Scientist: The target is the damage-inducible protein DinB from Planctomycetota.

Its sequence is: MEATRLDLGTLRHMFVYSDWGNAAVLSAAEKLGDEQLDRDVQTGPGTLRRILIHTYNGELVWLWRWRQETETRWPDESARTGVAQLREALAAVARGREEFFAGLDPARLGAEQVYRDSKGKLFRAPLGEMVVQCLVHSIHHRAQATNAIRRVGGVGPELDYMMRIRVPGS

The starting minibinder is: SSSRSDLEALLDILLRVAEQIAADDSDGDDAEDQIDDAFSDFLAIARSLPGFDFDADEADKIRRRLRDRFREHQ

Co-folded model of the target and the binder:
């Protein structure tokens, strides 16, 4: 597997927007009741709540893998975690990711390292590719969550690009 | 240039998302909506990067490549 051509600064910037996207999805989900969160939407993890937990687990597990943690098993997704809890949890993972990137020698992005999947199977990949895989996972499941929000009668997040890039008037 | 190389790497991310949506697909209409939402998410990310300013024609070409990749893997 070839290393990504994206440099560390670009990857860090992309995660800032990814984190904003996660927050937007969570804000939309926050307006929903438990029945809507737990309604069978027949896609992916099966319910909006499980899709959101899966997004968080993916970001957490990839951070563990980048750090070469000894315990990287995929966390349980059957809990009835609340949206406010997920917001706090995703914010904590985002802070951990920022710390990891801030201390990272950029040359490591091209270096192979080892990680284990949820079943304990060993893989080798350049660190930069492992970072990209987290972005791929998050974009995929954000789209899935947005679709699920609409299917349960919620209002999907509006990715108003101009509102995200506006500098406040003062 | 490095900007062209960066665009190719960004497109790879988006095309891999399309492949994952196709592999996870249980309803074609929902998967098509997910493709559209993934494209919007990607476009917001890409336009935030210095030197990436896509006009409507370029965005349409990228969107078509995404949909083609998704359909190849259904």
């Amino acid at each position: 597997m070839e290393a990504t051509r994206l440099d560390l600064g670009t990857l860090r910037h992309m995660f800032v927007y990814s984190d904003w996207g996660n927050a937007a999805v969570l804000s939309a989900a926050e307006k929903l009741g438990d029945e809507q969160l737990d309604r069978d939407v027949q896609t992916g993890p099966g319910t909006l709540r499980r899709i959101l937990i899966h997004t968080y687990n993916g970001e957490l597990v990839w951070l563990w893998r980048w750090r070469q943690e000894t315990e990287t098993r995929w966390p349980d997704e059957s809990a009835r975690t609340g949206v406010a809890q997920l917001r706090e949890a995703l914010a904590a993972v985002a802070r951990g990711r920022e710390e990891f990137f801030a201390g990272l020698d950029p040359a490591r992005l091209g270096a192979e390292q080892v990680y284990r999947d949820s079943k304990g199977k060993l893989f080798r990949a350049p660190l930069g590719e492992m970072v990209v895989q987290c972005l791929v996972h998050s974009i995929h499941h954000r789209a899935q969550a947005t679709n699920a929000i609409r299917r349960v009668g919620g209002v999907g997040p509006e990715l108003d690009y101009m509102m995200r890039i506006r500098v406040p008037g003062s | 240039s490095s900007s062209r190389s960066d665009l190719e790497a960004l497109l790879d991310i988006l095309l891999r998302v399309a492949e994952q949506i196709a592999a996870d697909d249980s309803d074609g209409d929902d998967a098509e909506d997910q493709i559209d939402d993934a494209f919007s998410d990607f476009l917001a990310i890409a336009r935030s990067l210095p030197g990436f300013d896509f006009d409507a024609d370029e965005a349409d070409k990228i969107r078509r490549r995404l949909r083609d990749r998704f359909r190849e893997h259904q």

Colleague: All structures and binding outcomes here are computational estimates, and none has been measured.

Scientist: What do the binder mutations D24N in helix 1 and A38I in helix 2 do?

Colleague: Predicted affinity decreases sharply. The binder's Asp24 rests against target His140 and hydrogen-bonds to target Gln144, whereas Asn24 loses that bond and only grazes the histidine. The binder's Ile38 gains contact with target Ile139, but its Asp41 loses contact there. Either mutation could be responsible, and the starting design remains the baseline.

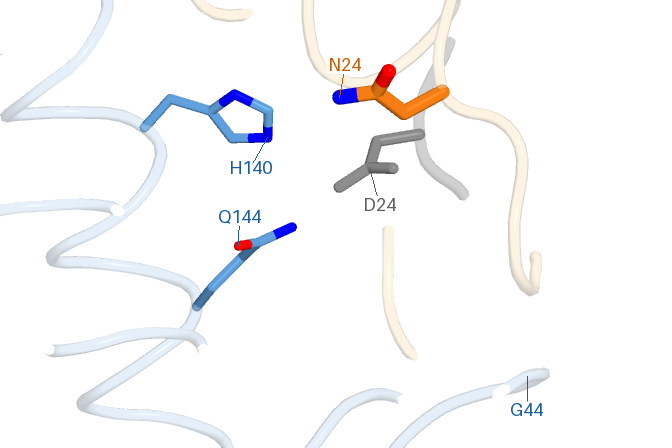
D24N near target Gly44, His140 and Gln144, with the old side chain gray, the new one orange and target residues blue. In every panel, a dashed line is a polar contact in that particular model; some don't hold up in repeat predictions, and the text doesn't count them.

Scientist: How about D30I and Q34E, both in helix 2?

Colleague: This mutant ranks better and becomes the baseline. Binder position 30 trades a salt bridge with target Arg151 for packing against that arginine and target Thr43. The binder's Glu34 stays against target Gln144 and Asn147 but leaves Ala143. Nonpolar packing may suit this patch, though neither mutation can be credited separately.

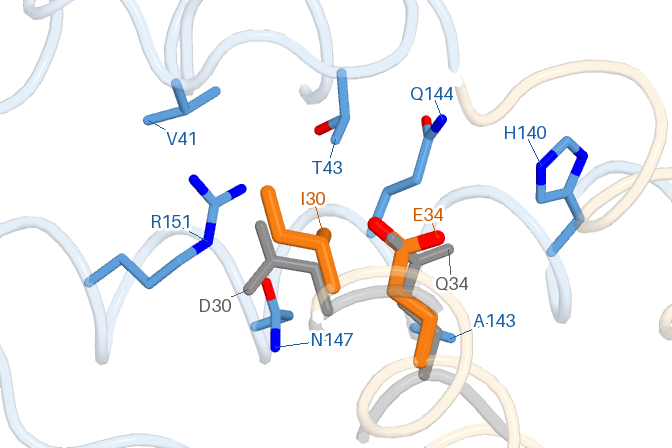
D30I and Q34E with target residues including Thr43, Gln144, Asn147 and Arg151.

Scientist: And A31G with D33A, in the same helix?

Colleague: Computed binding goes up, so both join the baseline. The contacts don't explain why: binder position 31 has no consistent target partner, and position 33 only brushes target Asn147, before and after.

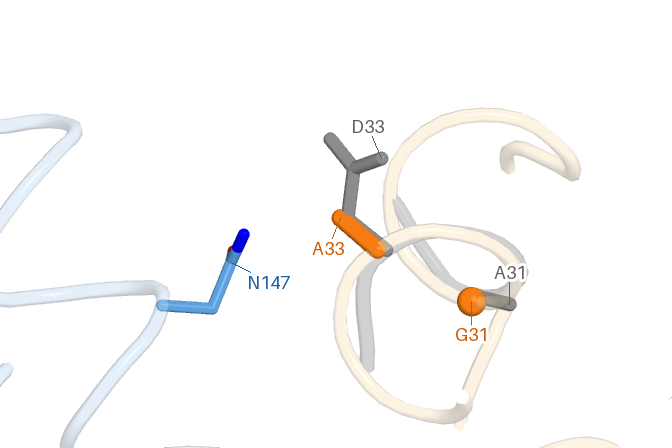
A31G and D33A with target Asn147.

Scientist: What happens with L10F in helix 1 and E34H in helix 2?

Colleague: The mutant ranks far worse. The binder's Leu10 lies against target Leu6 and Met14, while the bulkier phenylalanine keeps only Met14. In the current baseline, binder Glu34 also hydrogen-bonds to target Thr43. Histidine loses that bond while staying against target Gln144 and Asn147. A poorer fit at either site could account for the drop.

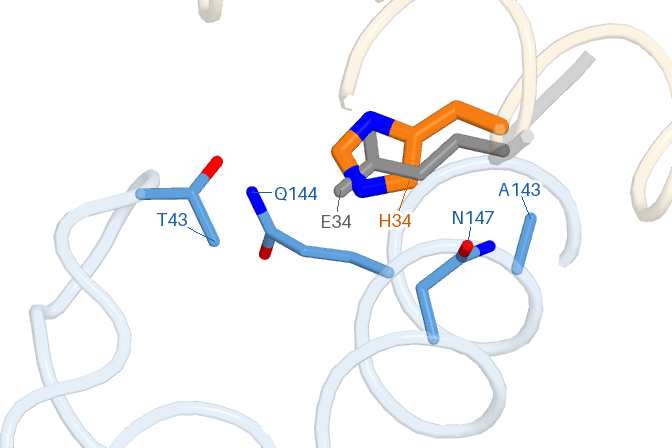
E34H with target Thr43, Ala143, Gln144 and Asn147.

Scientist: What about D24T in helix 1 with D41L in helix 2?

Colleague: Computed binding goes down steeply, and the binder can't be placed reliably, so its new contacts are unknown. In the baseline, binder Asp41 forms a salt bridge with target Arg142 and lies against Ile139 and Leu159. Leucine cannot pair with that charge, and threonine may not reproduce binder Asp24's bond to target Gln144.

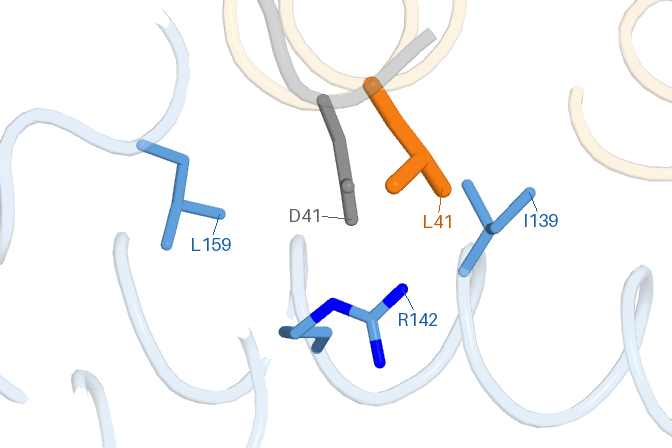
D41L laid onto the baseline's pose, with target Ile139, Arg142 and Leu159.

Scientist: How does S1Q, at the binder's N-terminus, fare with S40K in helix 2?

Colleague: Predicted affinity is essentially unchanged, so the baseline stays. Neither residue at binder position 1 holds a target contact here. At binder position 40, serine skims target Asp160 and lysine skims Leu159, so the added positive charge finds no salt bridge.

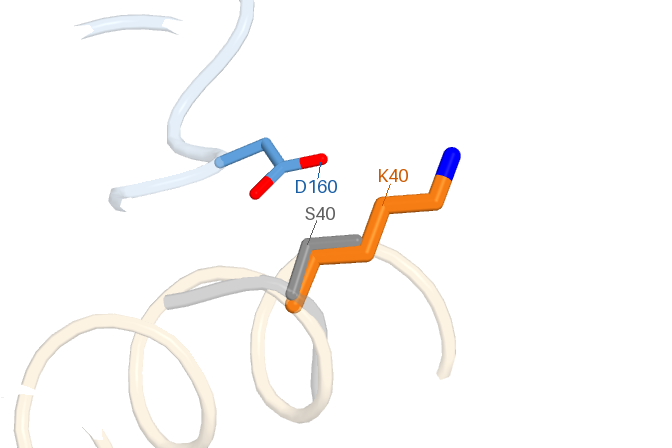
S40K with target Asp160.

Scientist: And R47Y in helix 2, with L49I in the loop after it?

Colleague: It ranks about the same and isn't kept. The binder's Arg47 sits near target Arg164, a like charge; tyrosine removes that pairing and meets target Tyr161. Meanwhile, binder Ile49 keeps leucine's contacts with target Thr10 and Met14 but loses His13, and binder Leu10 leaves target Leu6. Gains and losses may cancel.

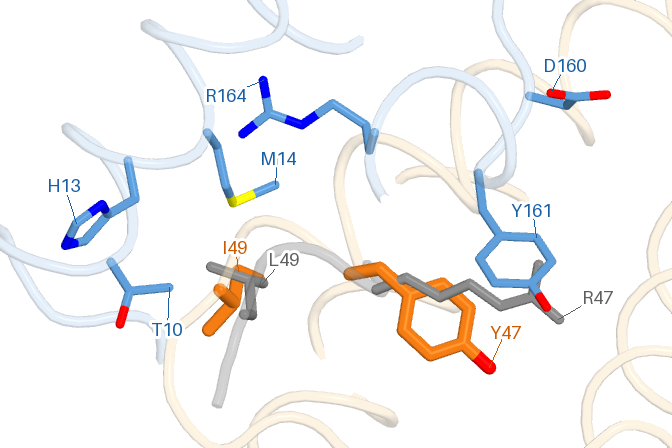
R47Y and L49I with target Thr10, His13, Met14, Asp160, Tyr161 and Arg164.

Scientist: What comes of D37N and A38L in helix 2?

Colleague: There is a large decrease in predicted affinity. The binder's Asp37 lies against target Ala143 and Thr146 and forms a salt bridge with Arg150. Asparagine keeps the packing and hydrogen-bonds to that arginine and the alanine's backbone, but neutral bonds may not replace a charge pair. Binder Leu38 adds bulk while remaining as loosely engaged as alanine, and binder Arg16 and Asp41 lose target Val136 and Leu159, respectively.

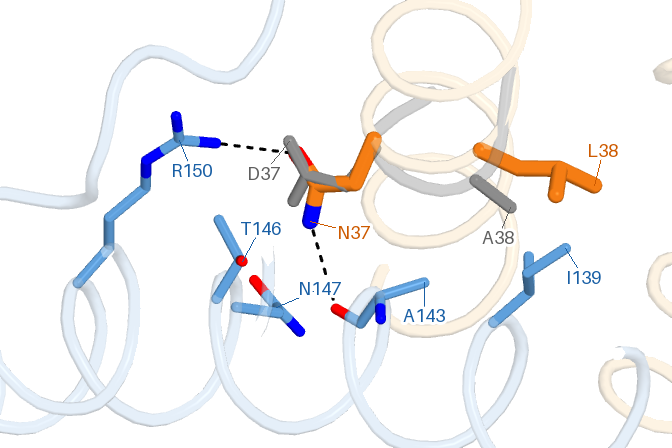
D37N and A38L with target Ile139, Ala143, Thr146, Asn147 and Arg150.

Scientist: Suppose S1Q comes with E34Q, restoring the original residue in helix 2?

Colleague: Computed binding holds level, and the baseline stands. This time binder Gln1 hydrogen-bonds to the backbone of target Arg5. Binder Gln34 gives up the bond to target Thr43 and regains Ala143, suggesting that either glutamine or glutamate can serve here.

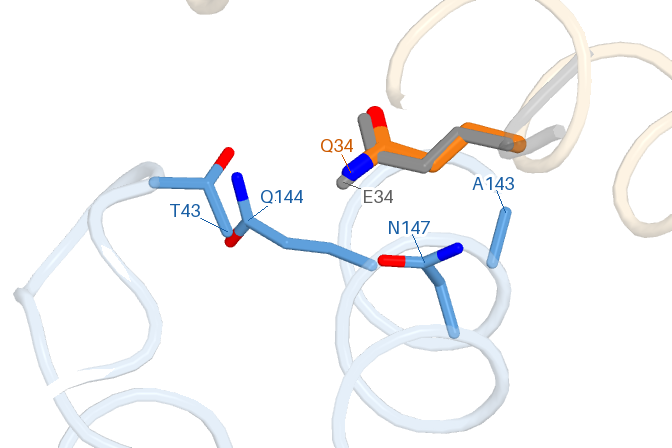
E34Q with target Thr43, Ala143, Gln144 and Asn147.

Scientist: What do E34K and I45R do in helix 2?

Colleague: They rank far worse, and no dependable bound arrangement emerges. In the baseline, binder Ile45 nestles against target Met14 and Ile139, a nonpolar patch that probably accommodates arginine poorly. Lysine also reverses the charge at binder position 34, so either mutation could contribute.

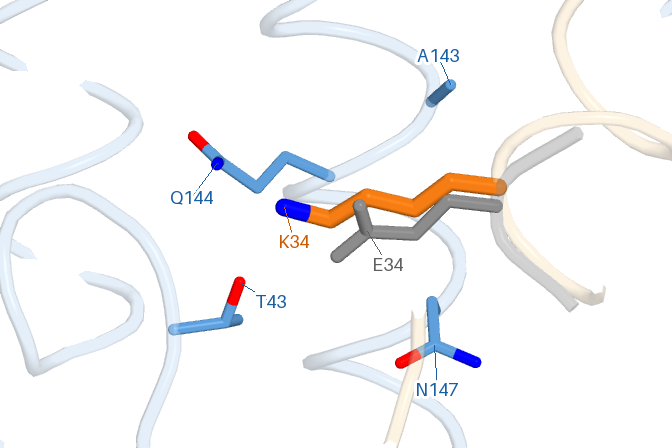
E34K laid onto the baseline's pose, with target Thr43, Ala143, Gln144 and Asn147.

Scientist: And S1Q paired with S5E, early in helix 1?

Colleague: The ranking hardly moves, so neither is adopted. Unlike serine, binder Gln1 leans on target Arg5 and bonds to its backbone. Binder Glu5 only grazes that arginine, as Ser5 does. Extra contact at this terminus appears to add little.

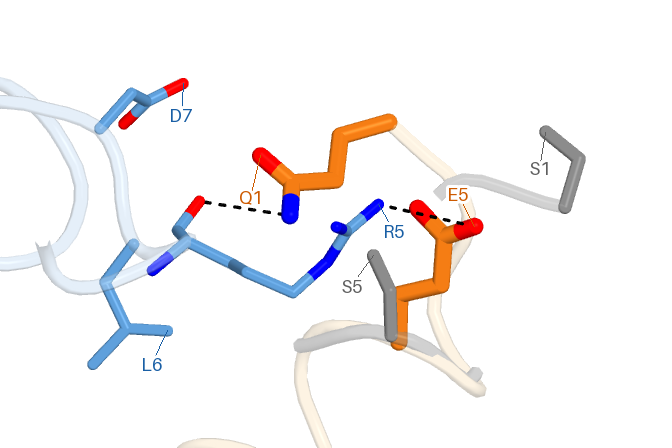
S1Q and S5E with target Arg5, Leu6 and Asp7, the old binder laid onto the new pose.

Scientist: How about L10N in helix 1 and R47M in helix 2?

Colleague: Predicted affinity decreases greatly. The polar Asn10 on the binder loses target Leu6 and scarcely reaches Met14. Binder Asp6 also leaves target Leu6, and binder Ser48 loses a hydrogen bond to target His13. Binder Met47 trades the like-charge pairing for contact with target Met162 and Arg166, and other packing appears nearby. Plausibly, those gains cannot offset losing the leucine's hydrophobic fit.

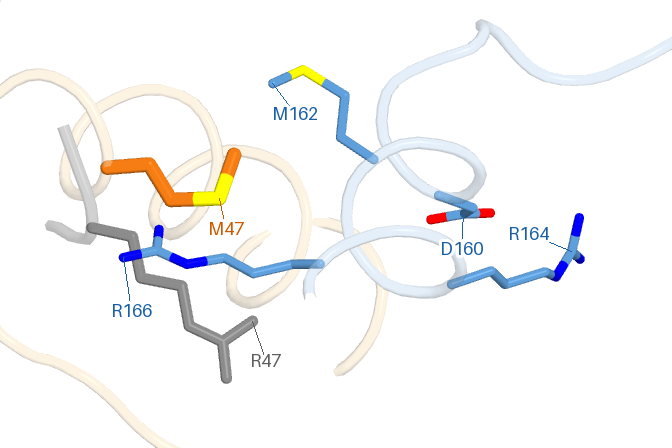
R47M with target Asp160, Met162, Arg164 and Arg166.

Scientist: What if D24A in helix 1 accompanies E34Q?

Colleague: Computed binding goes down. Binder Ala24 cannot hydrogen-bond to target Gln144 and hardly reaches His140. Binder Gln34 again exchanges target Thr43 for Ala143. Since E34Q is tolerated alongside S1Q, losing the aspartate is the likelier cause.

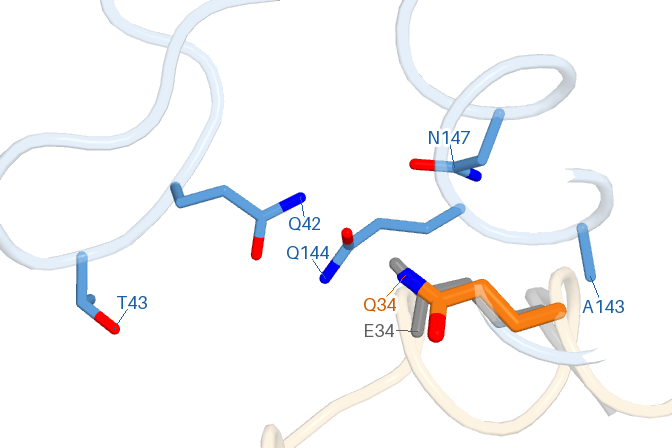
E34Q with target Gln42, Thr43, Ala143, Gln144 and Asn147.

Scientist: How do E34F and A38R in helix 2 fare?

Colleague: The mutant ranks worse, and the binder sits differently. Its Phe34 leaves the glutamate's polar partners for target Ile139 and Ala143. Its Arg38 reaches beyond the alanine to target Leu159, bonding to the backbone. New hydrogen bonds form from binder helix 1, but binder Ile30 loses target Thr43 and Arg151. The larger side chains may be displacing helix 2.

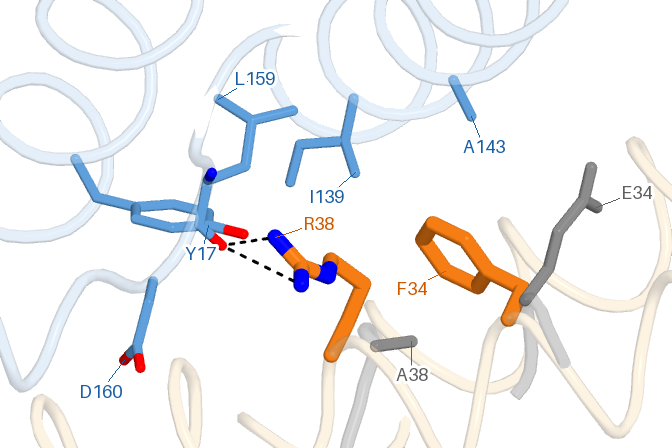
E34F and A38R with target Tyr17, Ile139, Ala143, Leu159 and Asp160, the old binder laid onto the new pose.

Scientist: And S40H in helix 2 with L49V in the loop?

Colleague: Predicted affinity stays about the same, and neither is kept. Binder His40, like serine, is only marginally engaged near target Asp160. The shorter binder Val49 retains target Thr10 but loses His13 and Met14. Binder Ser48 loses a bond to that histidine, while binder Pro50 moves against it, perhaps compensating.

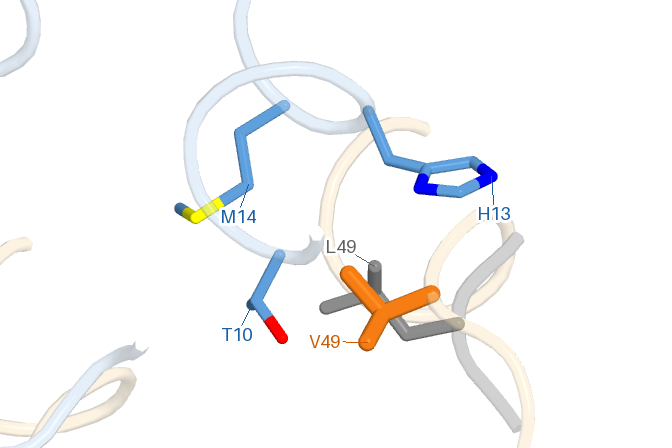
L49V with target Thr10, His13 and Met14.

Scientist: Which design is best overall?

Colleague: The one carrying D30I, A31G, D33A and Q34E. It ranks far better than the start, and its interface is predicted with confidence.

Its sequence is: SSSRSDLEALLDILLRVAEQIAADDSDGDIGEAEIDDAFSDFLAIARSLPGFDFDADEADKIRRRLRDRFREHQ

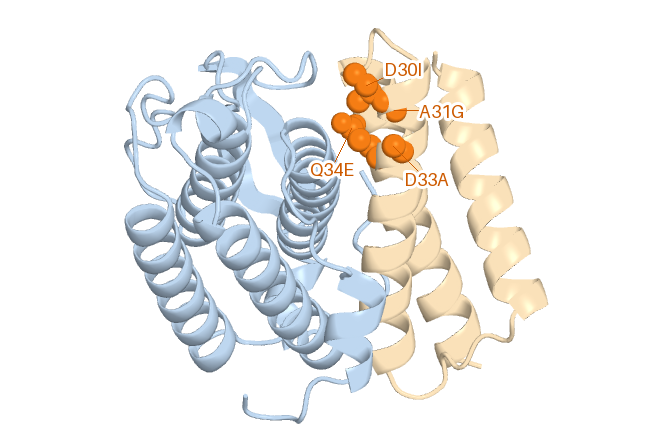
The final complex, with the target pale blue, the binder pale orange and side chains that differ from the start as orange spheres.

Scientist: So what does this target want from a binder?

Colleague: The predictions favor nonpolar side chains at binder positions 10 and 45, covering target Leu6, Met14 and Ile139. Binder Ile13 and Val17 extend that surface around target Val136, and binder Arg16 pairs with target Glu129, though no mutant probes those three. Aspartates appear preferred at binder positions 24, 37 and 41, facing target Gln144, Arg150 and Arg142, respectively.

The favored binder also has isoleucine at 30, glutamate or glutamine at 34, and small residues at 31, 33 and 38. Its positions 1, 5 and 40 look tolerant, and 49 accepts other branched nonpolar residues. The predictions argue against neutralizing those aspartates, enlarging position 38, putting aromatic or positive residues at 34, or replacing Leu10 or Ile45 with something polar or bulkier. Because the mutations come in pairs, each single-position preference remains an inference.